# Mutating a minibinder against an ArsR/SmtB transcription factor

The target is an ArsR/SmtB family transcription factor from Mycobacteriales, and the site is a largely helical, hydrophobic surface.

Target sequence: MDTPRSSVFDALADPTRREILLVLSVGELSVGDIADHISGLGRTTISSHLRILRMAGLVKERREGRYRRYSVDPAPALQLVEFMTHVYKDSLQELTAAAVPAEADREAGSQAV

Starting binder: SELERDYRLFIEVAAKAKKALREGKKSKRELLESIKEELSPVKNPEIRKVFETILKLYFMAYQ

A model of the two together, with the target as the first chain:
Amino acid sequence: MDTPRSSVFDALADPTRREILLVLSVGELSVGDIADHISGLGRTTISSHLRILRMAGLVKERREGRYRRYSVDPAPALQLVEFMTHVYKDSLQELTAAAVPAEADREAGSQAV
Amino acid sequence: SELERDYRLFIEVAAKAKKALREGKKSKRELLESIKEELSPVKNPEIRKVFETILKLYFMAYQ
């Protein structure tokens, strides 16, 4: 029913994008630096992944002359976890009312009858 | 559903980790290892890795 925020989950569904973020966790890097850390990926492919990550808010881009440097922005993950925590607390109140009595949880409909 | 159970586990792991960080009982490294262990019941390894990555990012801000 309630789903997590899809743009962060979609951006992180690709294992290459997860690896790029792990590489960036050590500091601000250029595309060339990232490519040096991840064998088998070209700079064009890494740039495409960085665009997806940037559009999801997970990386920041800083221009340095004619070069671009990338760093992790944790803000969307902070927002997602806080959102899910808020939704869970509301759902937990509802589920606790239903689930804790609840070897009879198939009988939740019988309350209505 | 399995996905709803996985999301509930994710939130419980996040809450436990926030509490442990607030109380100062674990280093950041120990916290990240415990997150990995506590997410092991998530059966789909891709979902488990996404959850791990989200929580690692979340706790990077708590230097």

At the start, binder helix 1 lies against target V81, M84, T85 and Y88, while helix 3 runs from target F9, L12 and R18 toward P74 and L78. Every structure and effect here comes from comparing computed models, not from measurement.

## Trial 1: A14→Q, E46→A, A61→G

Together, A14→Q, E46→A and A61→G are computed to be unfavorable. Originally, A14 grazes target V81, E46 forms a salt bridge with target R18, and A61 rests on target P74 and L78. The mutant cannot be placed reliably, so its contacts are unknown, and no single mutation can be blamed.

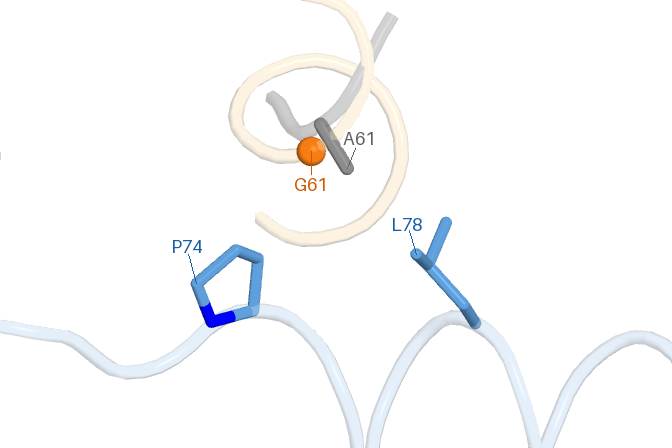
A61→G beside target P74 and L78, with the old side chain gray, the new one orange and target residues blue. In every panel, a dashed line is a polar contact in that particular model; the text goes by what most predictions agree on, which may be fewer bonds.

## Trial 2: A14→V

A14→V is expected to enhance affinity greatly and gives the new lead. Valine packs against target V81, which alanine hardly reaches, so its two extra methyl groups probably fill a hydrophobic gap. Binder Y7 also gains a hydrogen bond to the backbone of target M84.

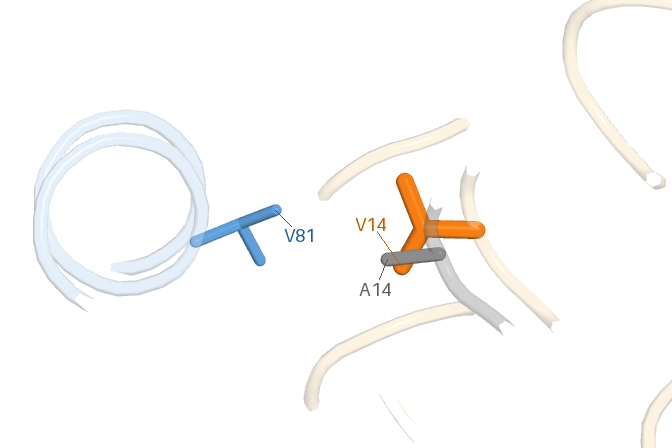
A14→V beside target V81.

## Trial 3: Y7→E, V50→I, T53→M

The combination of Y7→E, V50→I and T53→M is superior by the score, and all three carry forward. E7 stays against target M84 and Y88, trading the backbone hydrogen bond for one to Y88 and a salt bridge with target R5. I50 adds target A13 to F9 and L12, while M53 extends beyond target L12 and R18 to L21 and L22. Any of these could contribute.

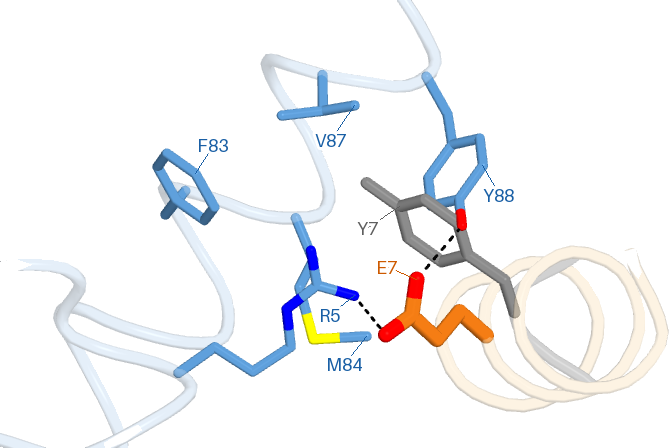
Y7→E among target R5, F83, M84, V87 and Y88.

## Trial 4: E7→A

E7→A is predicted to be harmful. Alanine loses the salt bridge to target R5 and the hydrogen bond to target Y88, and only brushes M84. Binder E12 picks up a hydrogen bond to that tyrosine, apparently without making up the loss.

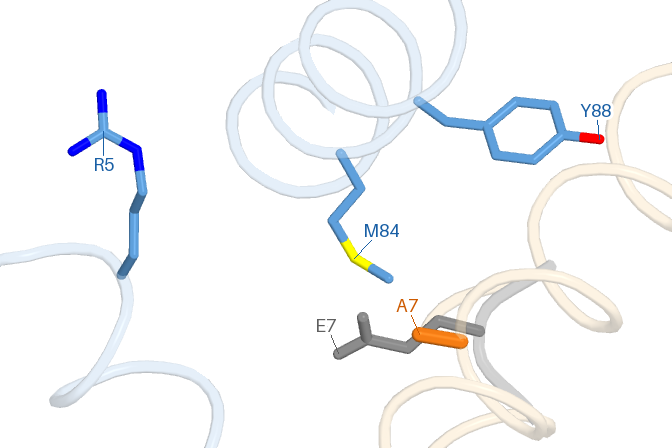
E7→A with target R5, M84 and Y88.

## Trial 5: M53→T

The reversion M53→T is computed to be neutral, and the current lead keeps methionine. Threonine holds target L12 but gives up R18, L21 and L22. Those contacts seem dispensable, which suggests that the gain in trial 3 owes more to E7, I50 or both.

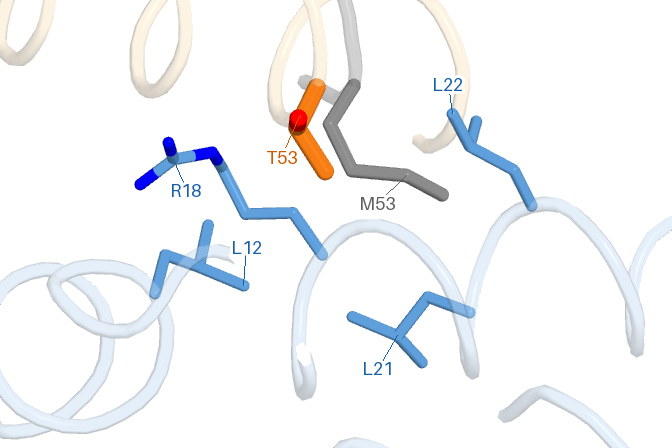
M53→T facing target L12, R18, L21 and L22.

## Trial 6: M53→V

By the score, M53→V ties with the current lead and is not kept. Valine reaches only target L12 and R18, while binder K56 picks up target L22. Again, a short side chain appears sufficient.

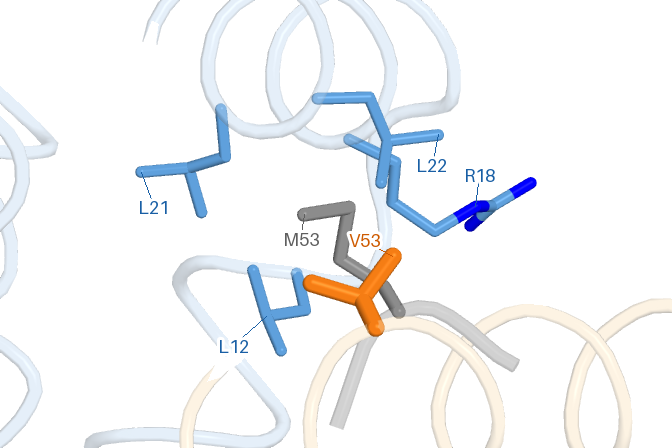
M53→V facing target L12, R18, L21 and L22.

## Trial 7: L57→A

L57→A is expected to reduce affinity sharply. Leucine sits on target A77, whereas alanine meets P74 instead. Binder I50 and M53 also lose target A13 and L12, respectively. Leucine's bulk opposite a small target residue probably helps seat the whole of helix 3.

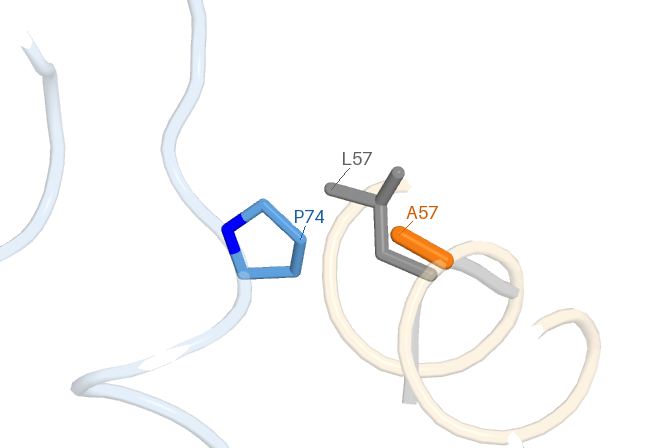
L57→A near target P74, with the old binder overlaid on the new pose.

## Trial 8: I47→F

I47→F is predicted to be harmless, but is not adopted. Isoleucine only skims target F9, and phenylalanine finds no lasting contact, so the larger side chain adds no packing at this edge.

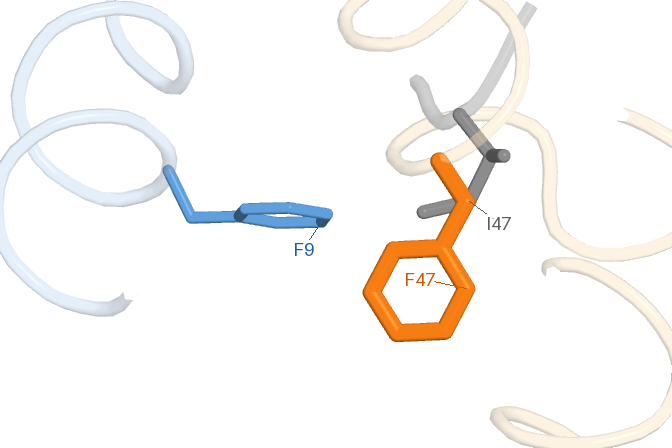
I47→F near target F9.

## Trial 9: A17→G

A17→G is computed to be favorable and joins the current lead. Neither residue makes a steady contact with the target. Elsewhere, binder I54 gains target A77 and binder M60 loses target V72. The helices may settle differently, but the contacts do not really explain the gain.

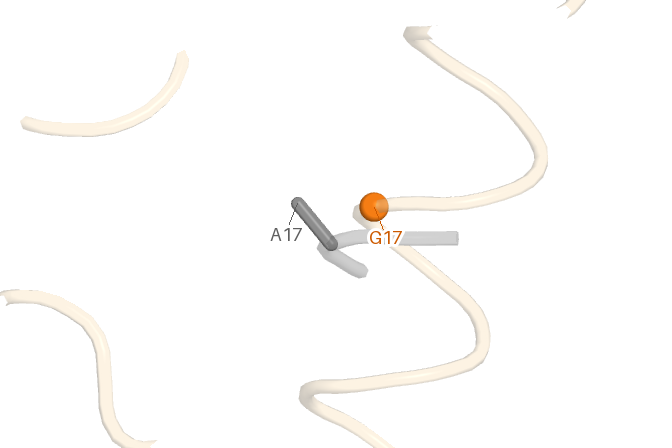
A17→G, with no target residue close enough to draw.

## Trial 10: E12→F

With E12→F, expected affinity is about unchanged, and glutamate stays. Phenylalanine reaches target E107, where glutamate has no steady partner, but that contact lies outside the main site and seems to count for little.

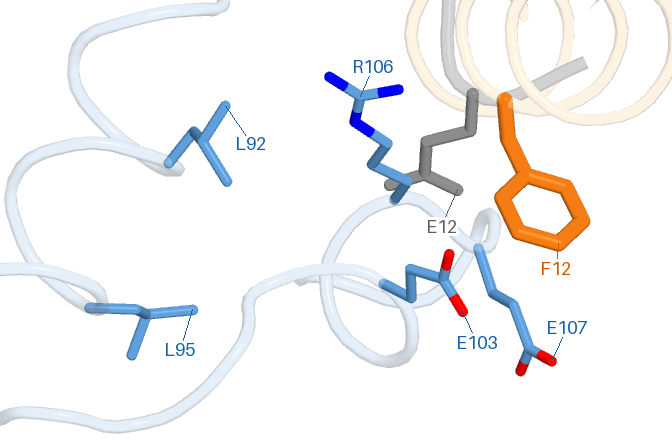
E12→F with target L92, L95, E103, R106 and E107.

## Trial 11: E7→F

E7→F is far inferior by the score. The ring keeps target M84 but loses both packing and the hydrogen bond with Y88, and binder E4 leaves that tyrosine too. E7 no longer pairs with target R5 in the current lead, so the link to Y88 looks like the important loss, shared with E7→A.

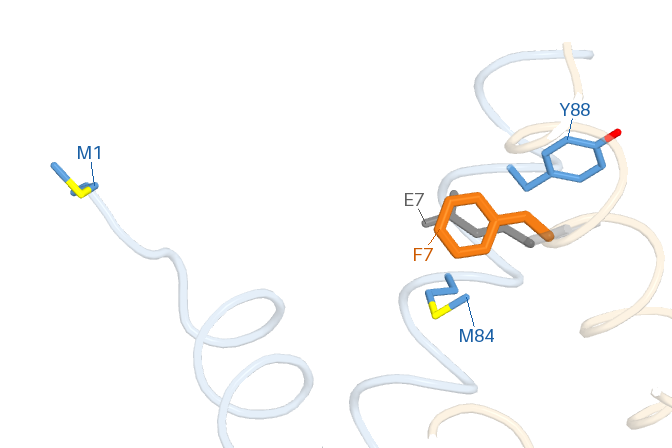
E7→F with target M1, M84 and Y88.

## Trial 12: L57→K

L57→K is predicted to be very harmful. Lysine leaves target A77 for V72 and P74, and the binder shifts, costing E7 its packing on target M84 and its hydrogen bond to Y88. A charge is probably hard to accommodate on this nonpolar patch.

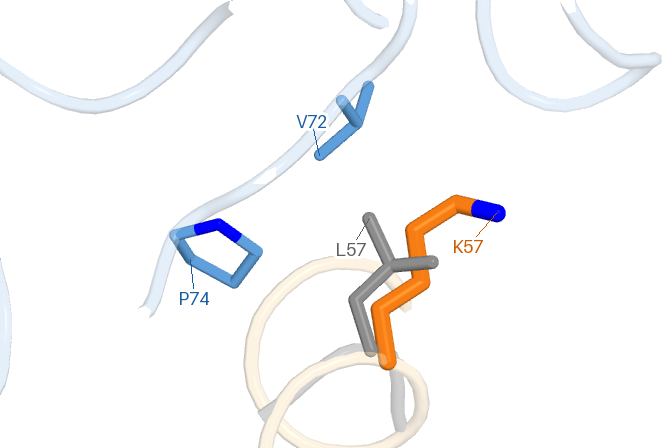
L57→K near target V72 and P74, with the old binder overlaid on the new pose.

## Trial 13: F51→V

F51→V is expected to reduce affinity. Phenylalanine lies against target F9, which valine seems too short to reach. The hydrogen bond from binder E7 to target Y88 also disappears, although binder Y58 gains one to target E82.

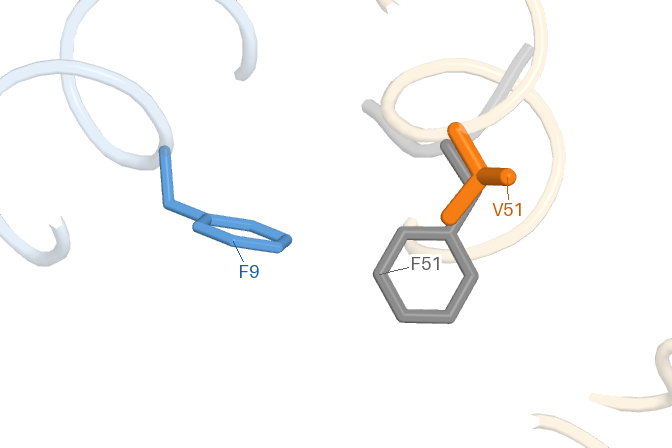
F51→V near target F9.

## Trial 14: F10→I, F51→I, K56→I

Combining F10→I, F51→I and K56→I is computed to be strongly unfavorable. I10 keeps target M84 but loses V81, I51 loses target F9, and position 56 remains at the fringe of target L22. The two missing rings are the likely cause, though their shares cannot be separated.

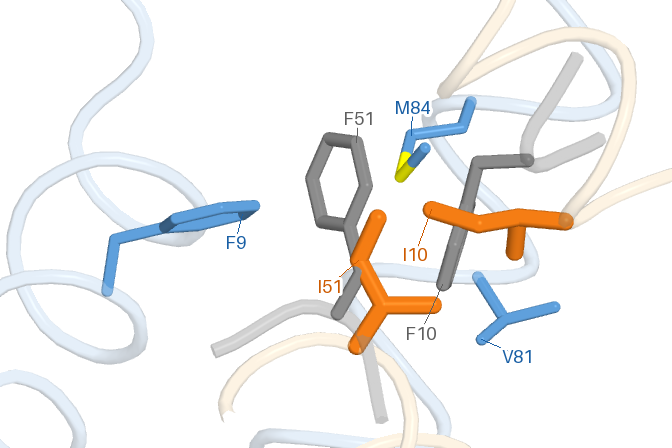
F10→I and F51→I with target F9, V81 and M84.

## Trial 15: F10→Y

A large drop in affinity is expected from F10→Y. Tyrosine retains target M84 but loses V81, and binder E7 and I11 both come away from M84. The added hydroxyl presumably fits poorly among these hydrophobic side chains and disturbs helix 1.

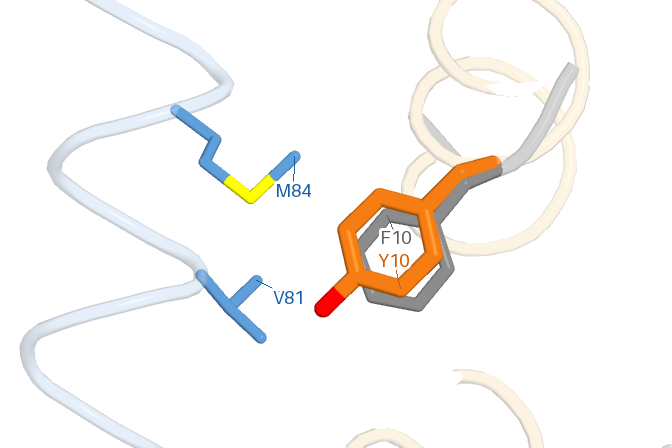
F10→Y near target V81 and M84, with the old binder overlaid on the new pose.

## Trial 16: L3→V

L3→V is level with the current lead by the score, so leucine remains. Neither side chain engages the target steadily. Binder E4 loses target Y88 at no evident cost, suggesting that this contact is minor.

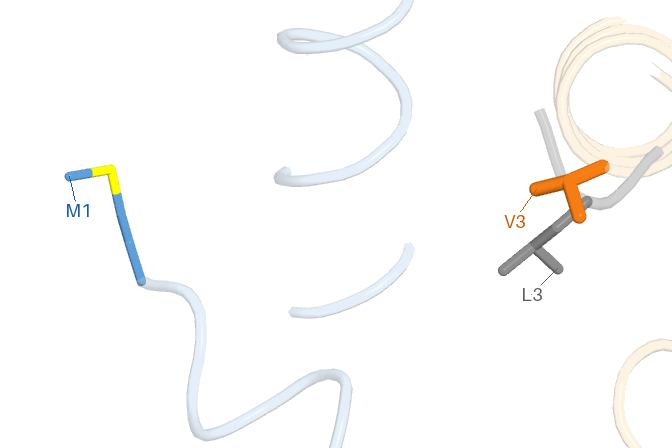
L3→V near target M1.

## Trial 17: F51→Y

F51→Y is predicted to be harmless, though it is not carried forward. Tyrosine preserves the contact with target F9 that valine and isoleucine lose. This position seems to want an aromatic ring and, unlike binder position 10, tolerates a hydroxyl.

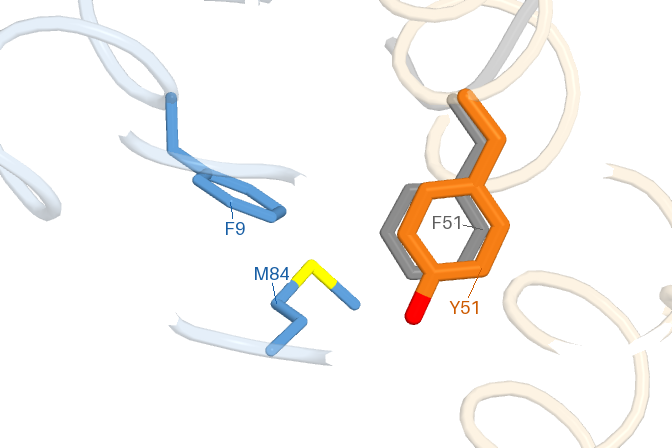
F51→Y with target F9 and M84.

## Trial 18: M53→Y

M53→Y is computed to be highly unfavorable. Tyrosine keeps target L12 and L21 but loses R18 and L22. Target R18 now pairs with binder E46 but also sits near the like charge of binder K49, and binder M60 loses target S25. Since threonine and valine are tolerated with fewer contacts than methionine, the rigid ring's bulk is the likelier problem.

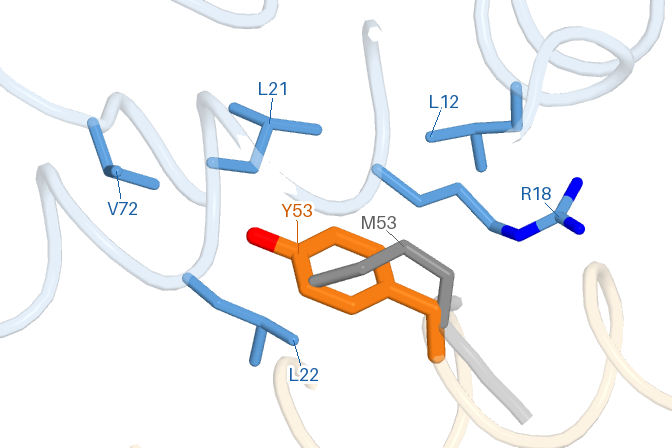
M53→Y among target L12, R18, L21, L22 and V72.

## Trial 19: Y58→F

Y58→F is expected to leave affinity much the same, and tyrosine stays. Both rings cover target L78 and V81, so the hydroxyl appears unnecessary.

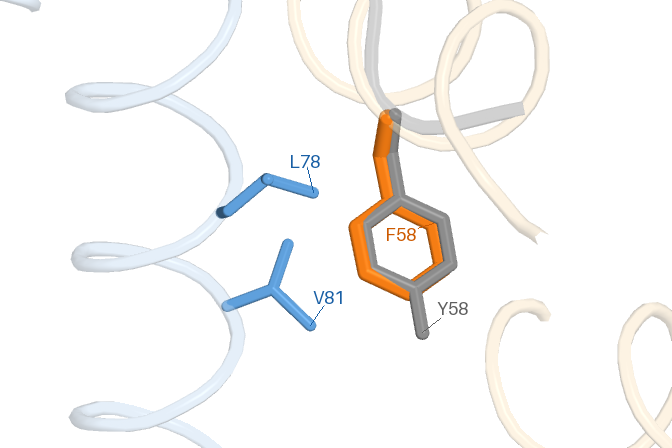
Y58→F against target L78 and V81.

## What this target wants from a binder

The best design is the one from trial 9, carrying Y7→E, A14→V, A17→G, V50→I and T53→M. It is far superior to the start by the score, and its interface is predicted with confidence.

Final binder: SELERDERLFIEVVAKGKKALREGKKSKRELLESIKEELSPVKNPEIRKIFEMILKLYFMAYQ

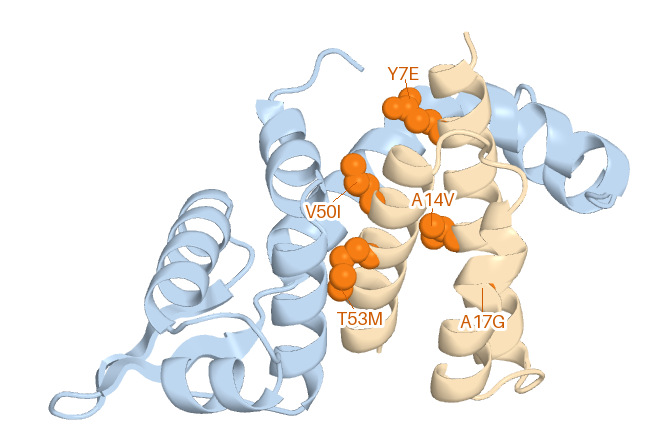
The final complex, with the target pale blue, the binder pale orange and side chains that differ from the start as orange spheres.

On binder helix 1, the predictions favor valine at 14 against target V81, phenylalanine at 10 across target V81 and M84, and glutamate at 7 hydrogen bonding to target Y88. Glycine at 17 is also favored, for unclear reasons.

On helix 3, they favor leucine at 57 over target A77 and an aromatic ring at 51 against target F9. Position 58 accepts tyrosine or phenylalanine, and 53 accepts methionine, threonine or valine. Binder I11, I50 and I54 add hydrophobic packing, though none is tested alone.

The predictions argue against shrinking or charging L57, adding a hydroxyl to F10, removing the ring at 51, placing tyrosine at 53, or making E7 nonpolar.